# Side-chain changes in a minibinder for a cyanobacterial phosphatase-like domain

A lone arginine stands among the loops and helices that form the binding site on this target, a beta-lactamase hydrolase-like protein phosphatase-like domain-containing protein from Cyanobacteriota. Facing it is an 84-residue minibinder that meets the site with two helices and the loop between them. All structures and binding effects here are model predictions, so experiments might show something different.

Target sequence: MFKNITENLAVGSITDVETLTEIQEKGYKTLIDLCPLAEGNKLDEATMKNLGFDYVSIPVSMQTLNQQTLNSFITAVKESSQPIYTRCASGLRASVFTLITLAMQEHWTEEKYQREFNTLGLQHKPNCPLADFAHTCLTE

Starting binder: HPEVFGGRGVSRYYRRRMIRRLRRRKRALHRMVDELQAKLMEFEHGDNWPEDDPEYRRIFARIRELNAQIAVIVMLIQELEALE

Here is the predicted structure of the unmutated complex.
Amino acid sequence: MFKNITENLAVGSITDVETLTEIQEKGYKTLIDLCPLAEGNKLDEATMKNLGFDYVSIPVSMQTLNQQTLNSFITAVKESSQPIYTRCASGLRASVFTLITLAMQEHWTEEKYQREFNTLGLQHKPNCPLADFAHTCLTE
Amino acid sequence: HPEVFGGRGVSRYYRRRMIRRLRRRKRALHRMVDELQAKLMEFEHGDNWPEDDPEYRRIFARIRELNAQIAVIVMLIQELEALE
């Protein structure tokens, strides 16, 4: 999966080197990897740097789904060279974190967050920890 | 001339036909990866994203296997294109 959210922010789940090379050739400067090492889908930092990315690792798991991790992500989006490609295993974590970041920067309502999330062809399911996290972040 | 070995033995039309078949297979493998990644999303909707869930890990192992096959196909296409 590779989906543009803005001209400068994309999200997805790409893991193969050939497709990552194409993303870099499109002008993407930074790759933010949300996959924890233990998950087995974390990209190799040296390989990503050799492709031409600035590589940033911000592991998001059930144990790190919290405000401190989100703050690290917001800081990375603000300080990293754009355009930024943020990836995880399915693209769901990447989409949620990127949309929360935009919602905070642009002062979106939770309703607007939900519309943008649904525009990506995604839908939160009942009892989804990512949905609960987004709701908490956007109402506090 | 009767040289049929190496790059000289493979005509442009046979090389292009082989590249087309390899690209079709590459697209099929990518579709399989996309389907497996969609299954991973169902784990992330639940209460449990365990790095040590056997089913979750089997899906990643399968994705890695498919990506290794894609990498071989990419290398073969590059070698054939270099003969043009």

Each trial makes one change to the parent sequence, meaning the best design up to that point, and is compared with it.

## Phe60 to Leu

Phe60, in the binder's second helix, rests against the target's Glu39, Asn41 and Ala89. What happens when leucine replaces the ring?

The change is predicted to improve binding, and Leu60 joins the parent sequence. Leucine keeps Glu39 and Asn41 but no longer reaches Ala89. In the binder's loop, Trp49 gains contact with target Val60, and Glu51 forms a hydrogen bond to the backbone of target Met62. The smaller side chain may let the loop settle more closely.

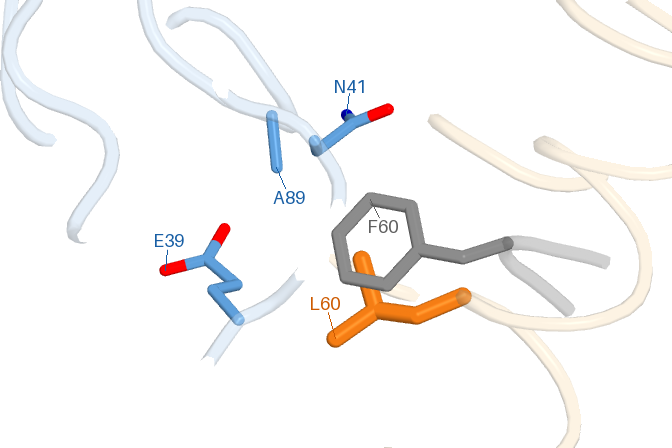
Phe60 to Leu, with the old side chain in gray, the new one in orange and the target's Glu39, Asn41 and Ala89 in blue. Here and below, any dashes link polar atoms that lie close in one sampled model; the description keeps to bonds found in a majority of the models.

## Met41 to Lys

Met41, in the binder's first helix, packs against the target's Ser90, Leu92 and Leu122. How does a similarly long side chain with a charged tip fare?

It ranks far worse, and methionine stays. The variant has no reliable predicted placement on the target, so its contacts cannot be read. A plausible reason is the cost of pulling a positive charge out of water to sit beside leucines.

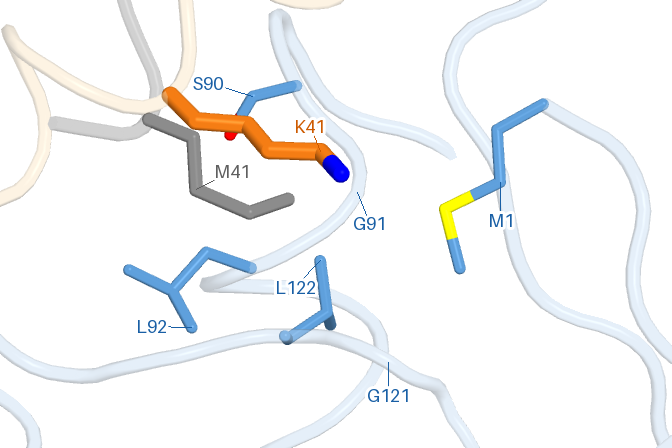
Met41 to Lys, near target residues including Ser90, Leu92 and Leu122.

## Trp49 to Phe

From the binder's loop, Trp49 lies against the target's Val60, Ser61, Met62 and Arg93. What does a smaller aromatic ring do here?

Phenylalanine comes out far behind in the prediction, so Trp49 is kept. No trustworthy binding arrangement emerges. Tryptophan's broad double ring may suit this patch in a way that aromatic character alone cannot reproduce.

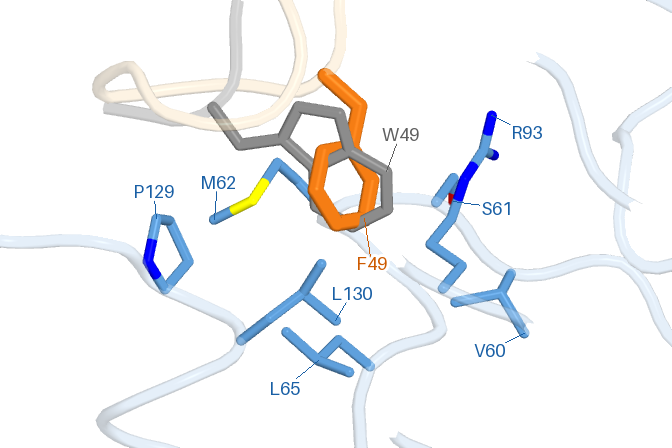
Trp49 to Phe, with target residues including Val60, Ser61, Met62 and Arg93.

## Asn67 to Thr

Asn67, in the binder's second helix, touches the target's Thr15. What follows from swapping its amide for a short, branched side chain with a hydroxyl?

The design ranks far better, and Thr67 is carried forward. Threonine packs against both Thr15 and the neighboring target Asp16. Its methyl and hydroxyl groups probably suit this polar loop at close range, though the added contact seems modest for so large a gain.

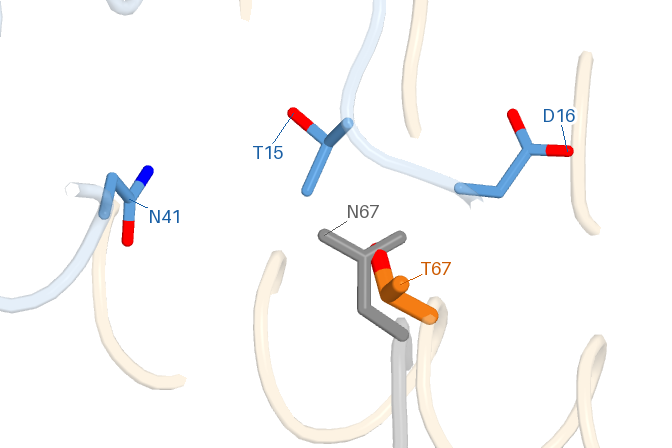
Asn67 to Thr, beside the target's Thr15, Asp16 and Asn41.

## Leu40 to Arg

The binder's Leu40, in the first helix, sits against Ala89 in a target loop. How does a long, positively charged side chain compare?

Arginine is predicted to impair binding severely, and the parent sequence keeps leucine. The complex becomes too uncertain to interpret. Alanine offers only a small nonpolar side chain, which is probably a poor partner for a bulky group that needs water or hydrogen bonds.

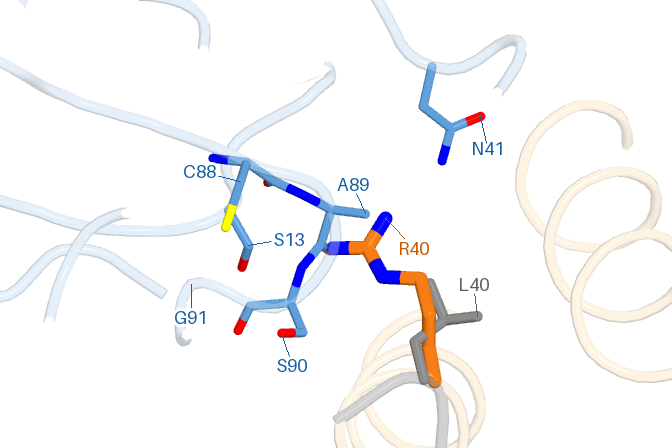
Leu40 to Arg, with the variant laid onto the earlier design's pose near target Asn41, Ala89 and Ser90.

## Glu44 to Ala

Glu44, in the binder's first helix, makes a hydrogen bond with target Ser90 and a salt bridge with target Arg93. What is the effect of trimming it to a methyl group?

The variant comes out far behind in the prediction and is dropped. It has no dependable position on the target. Alanine can make neither interaction, which suggests that the carboxylate helps hold the binder in place.

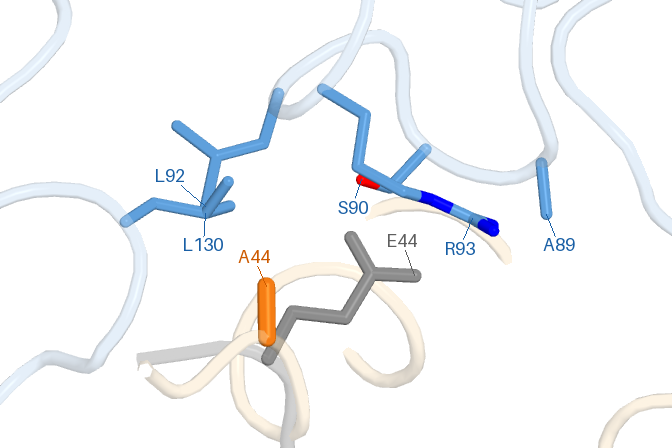
Glu44 to Ala, with the variant laid onto the earlier design's pose near target Ser90, Leu92 and Arg93.

## Ala71 to Asp

Ala71, in the binder's second helix, has no consistent contact with the target. What does an acidic side chain do at this position?

Aspartate ranks better and becomes part of the parent sequence. It packs against target Val17 and forms a hydrogen bond to that residue's backbone, while binder Ile70 gains contact with target Asp16. Asp71 also lies near the negative charge of Asp16, but the new interactions apparently outweigh any repulsion. Val17 is near the start of a helix, where free backbone NH groups often welcome a carboxylate.

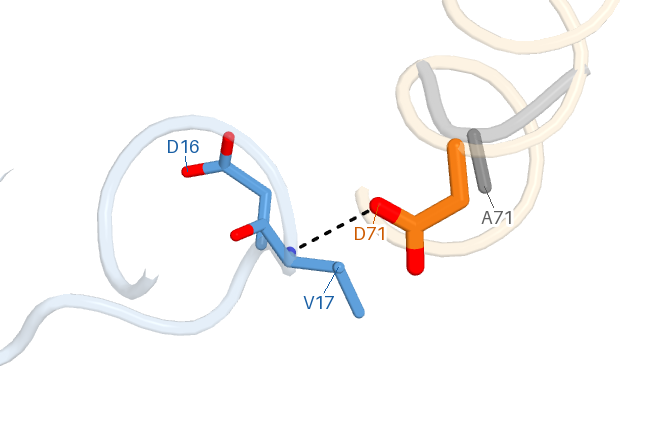
Ala71 to Asp, next to the target's Asp16 and Val17.

## Gly46 to Glu

Gly46, in the binder's loop, only grazes the target's Asn127 and Pro129. What comes of giving it a long acidic side chain?

The two designs rank about level, and glycine remains. Glu46 just brushes Asn127, Cys128 and Pro129 of the target, while binder Asp47 comes to rest on Asn127. These contacts are probably too peripheral to matter.

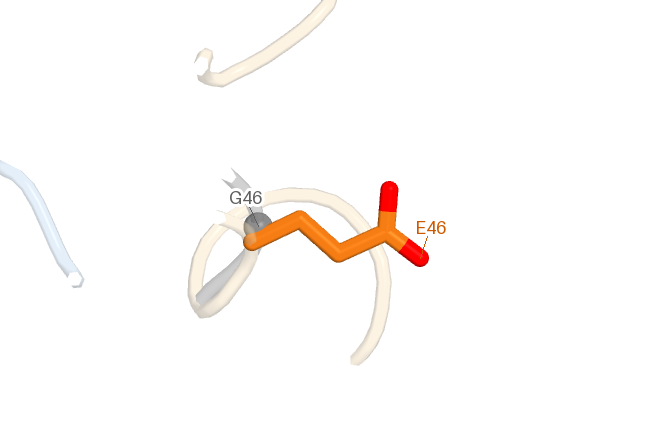
Gly46 to Glu, with no target residue close enough to be drawn.

## Arg57 to Leu

Arg57, in the binder's second helix, forms a hydrogen bond to the backbone of target Ala38. How does the design respond to a nonpolar replacement?

Predicted binding is essentially unchanged, and the parent sequence keeps arginine. Leu57 makes no lasting contact with the target. The lost hydrogen bond seems to be worth little, perhaps because water can take its place.

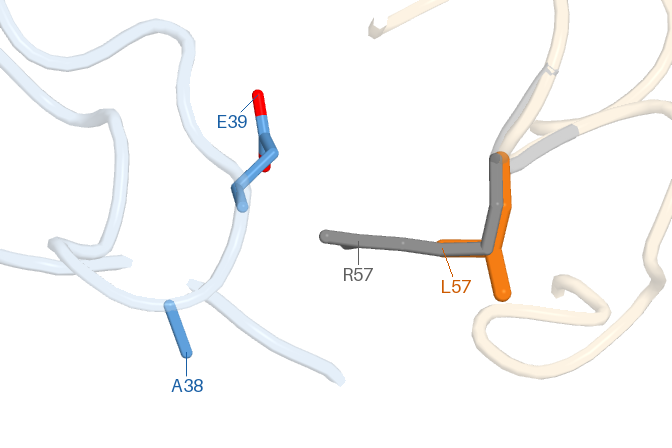
Arg57 to Leu, near the target's Ala38 and Glu39.

## Trp49 to Pro

In the current parent sequence, the loop residue Trp49 touches the target's Ser61, Met62, Arg93 and Leu130. What happens with proline, which is small and stiffens the backbone?

Proline ranks worse and is not adopted. It touches only target Met62, and the lost coverage likely accounts for the decline. Yet it does less harm than the larger phenylalanine did, so size alone cannot be the whole story, and the contacts leave that difference unexplained.

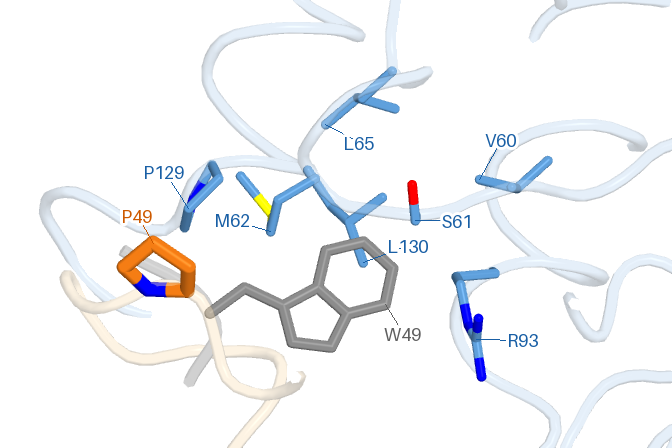
Trp49 to Pro, with target residues including Ser61, Met62, Arg93 and Leu130.

## Asp71 to Pro

The binder's Asp71 packs on target Val17 and bonds to its backbone, while lying close to the like charge of target Asp16. How does uncharged proline compare?

The change is predicted to impair binding, so Asp71 stays. Pro71 has no stable target contact, and binder Thr67 loses a hydrogen bond it makes to target Thr15 in the parent sequence. Any relief from repulsion seems too small to cover these losses. Proline may also distort the second helix, since it lacks a backbone NH.

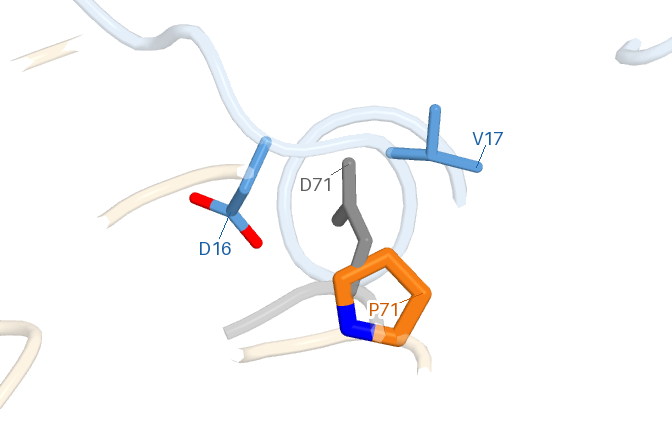
Asp71 to Pro, beside the target's Asp16 and Val17.

## Glu44 to Asp

The binder's Glu44 reaches the target's Ser90 and Arg93 with its carboxylate. What if the same charge sits on a side chain one carbon shorter?

Aspartate comes out behind in the prediction, and glutamate is retained. Asp44 lies against target Leu92 and Leu130, with neither the hydrogen bond nor the salt bridge. Binder His45 loses contact with Leu92, while binder Glu51 gives up its bond to the backbone of target Met62 and nears the negative charge of target Glu39. The shorter side chain apparently cannot deliver the charge to its partners.

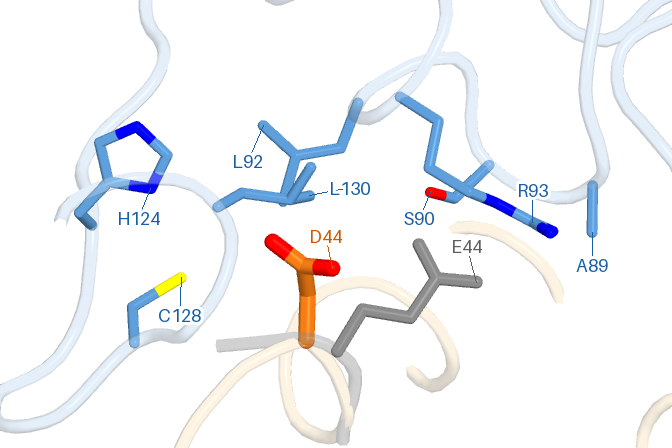
Glu44 to Asp, among target residues including Ser90, Leu92, Arg93 and Leu130.

## Gln37 to Thr

Gln37, in the binder's first helix, forms hydrogen bonds with the side chain of target Ser13 and the backbones of Ser13 and Ala89. How does a shorter polar residue perform?

It ranks about the same, and Gln37 remains. Thr37 trades those bonds for packing on target Ser90. Meanwhile, binder Arg64 and the backbone of binder Leu60 form hydrogen bonds with target Asn41, and Arg64 also packs against it. These gains may offset the loss.

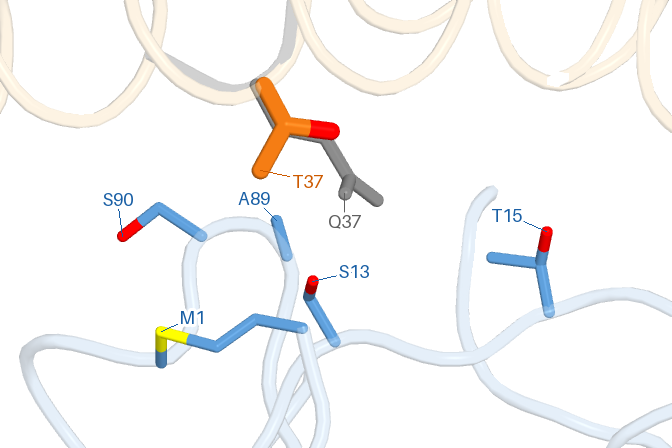
Gln37 to Thr, near target residues including Ser13, Ala89 and Ser90.

## His45 to Phe

His45, in the binder's first helix, leans on the target's Leu92 and Lys125. What does a more hydrophobic ring bring?

The prediction puts it roughly even with the parent sequence, which keeps histidine. Phe45 preserves those contacts and adds the target's Phe117, Gln123 and His124. The wider footprint brings no clear benefit, and the contacts do not show why.

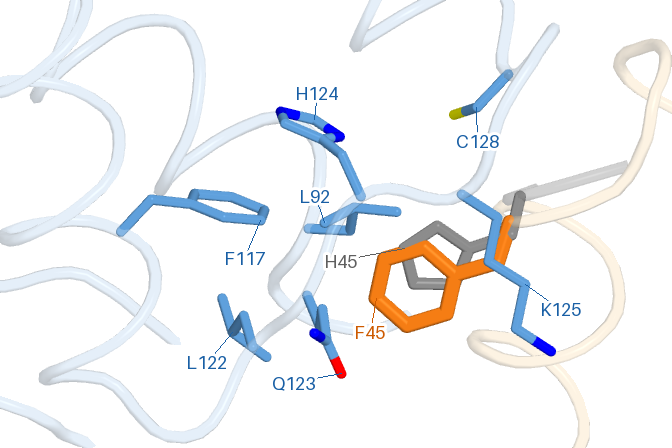
His45 to Phe, with target residues including Leu92, Phe117, His124 and Lys125.

## Leu40 to Gln

The binder's Leu40 presents a branched hydrocarbon to target Ala89. How does a neutral, polar side chain of similar size fare?

Glutamine is predicted to impair binding, though less than arginine did, and leucine stays. Gln40 still touches Ala89, so the difference probably lies in the chemistry of the contact. Both replacements point to a preference for a nonpolar side chain here.

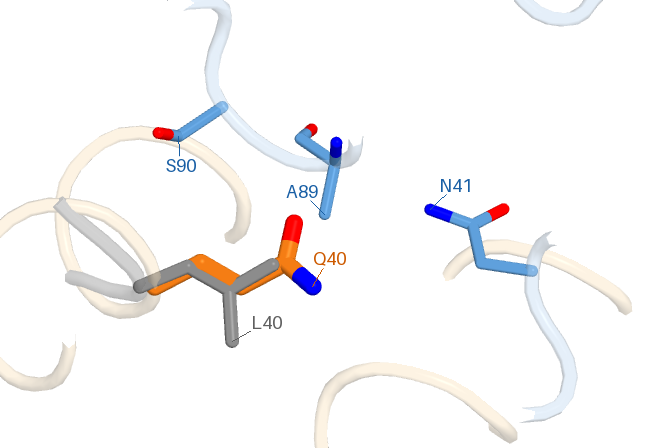
Leu40 to Gln, beside the target's Asn41, Ala89 and Ser90.

## Arg57 to Asn

The binder's Arg57 extends to the backbone of target Ala38. What is the result with asparagine, which can also donate hydrogen bonds but is much shorter?

The ranking hardly moves, and the change is not carried forward. Like leucine before it, Asn57 has no persistent target contact. With polar and nonpolar replacements both tolerated, the bond to Ala38 looks dispensable.

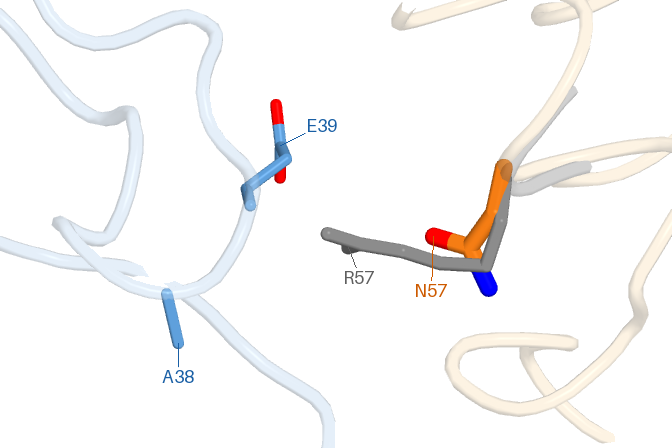
Arg57 to Asn, near the target's Ala38 and Glu39.

## Glu44 to Gln

The binder's Glu44 pairs with target Ser90 and Arg93. What happens if its length is kept and its charge removed?

The design ranks far worse, and Glu44 stays. No credible bound arrangement is predicted. Glutamine can form hydrogen bonds but no salt bridge, so the negative charge appears central. This fits the earlier trials: both neutral replacements cost a great deal, while the shorter acid costs less.

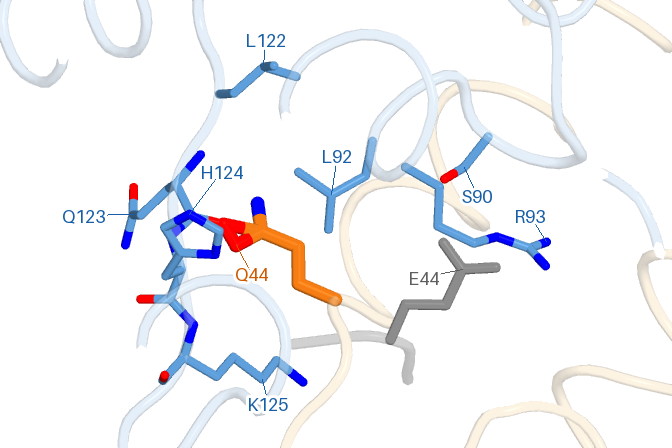
Glu44 to Gln, among target residues including Ser90, Leu92 and Arg93.

## Glu42 to Gln

Glu42, in the binder's first helix, forms a salt bridge with target Lys125. What does the same swap of acid for amide do here?

Predicted binding stays about the same, and the parent sequence keeps glutamate. Gln42 forms a hydrogen bond with Lys125, while binder Trp49 loses contact with target Leu130. A neutral partner seems sufficient for this lysine, perhaps because the pair is exposed to water, which weakens attraction between charges.

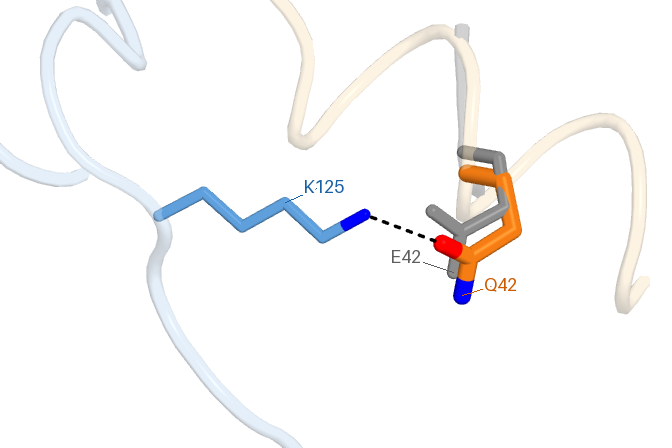
Glu42 to Gln, next to the target's Lys125.

## Asp47 to Ala

Asp47, in the binder's loop, makes only glancing contact with the target's Pro126 and Asn127. What follows from removing its carboxylate?

The variant comes out about even in the prediction and is not adopted. Ala47 skims target Asn127 and Pro129. Binder Glu51 loses its packing on target Ser61 and its bond to the backbone of target Met62, suggesting that neither these contacts nor the acid at position 47 count for much.

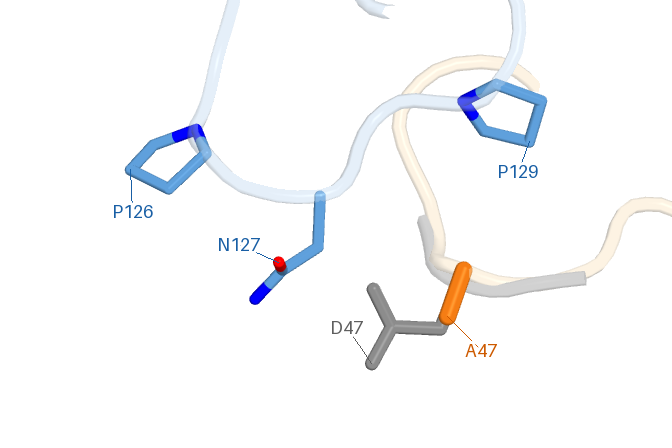
Asp47 to Ala, near the target's Pro126, Asn127 and Pro129.

## The resulting design

The best design overall combines Phe60 to Leu, Asn67 to Thr and Ala71 to Asp, all in the second helix. It ranks far better than the starting binder, and its interface is predicted with confidence.

Final binder: HPEVFGGRGVSRYYRRRMIRRLRRRKRALHRMVDELQAKLMEFEHGDNWPEDDPEYRRILARIRELTAQIDVIVMLIQELEALE

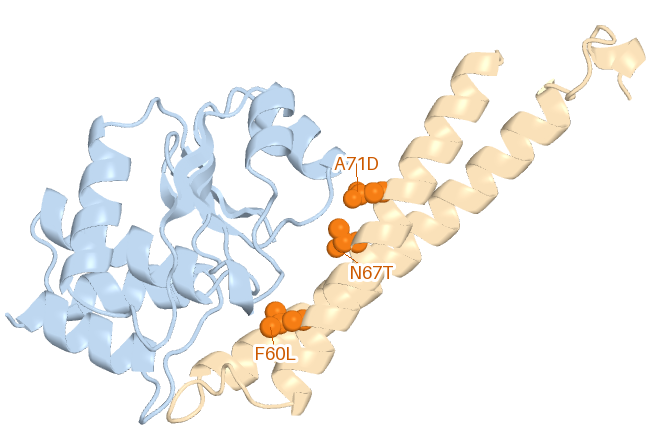
The whole final complex, with the target in pale blue, the binder in pale orange and the side chains that differ from the start as orange spheres.

## What this target wants from a binder

The predictions favor a core built on binder positions 40, 41, 44 and 49. Position 44 calls for glutamate, with both the charge and the reach to engage target Ser90 and Arg93. Beside it, nonpolar side chains do best: Leu40 against target Ala89, and Met41 against target Leu92 and Leu122. In the loop, tryptophan at position 49 covers the target's Ser61, Met62, Arg93 and Leu130.

Along the second helix, the predictions favor compact side chains: leucine at 60 against target Glu39 and Asn41, threonine at 67 against target Thr15 and Asp16, and aspartate at 71 bonding to the backbone of target Val17. Binder positions 37, 42, 45, 46, 47 and 57 tolerate the replacements tried, without a clear gain.

The changes to avoid, on these predictions, are polar or positive groups at 40, lysine at 41, a neutral or shortened side chain at 44, smaller rings at 49 and proline at 71.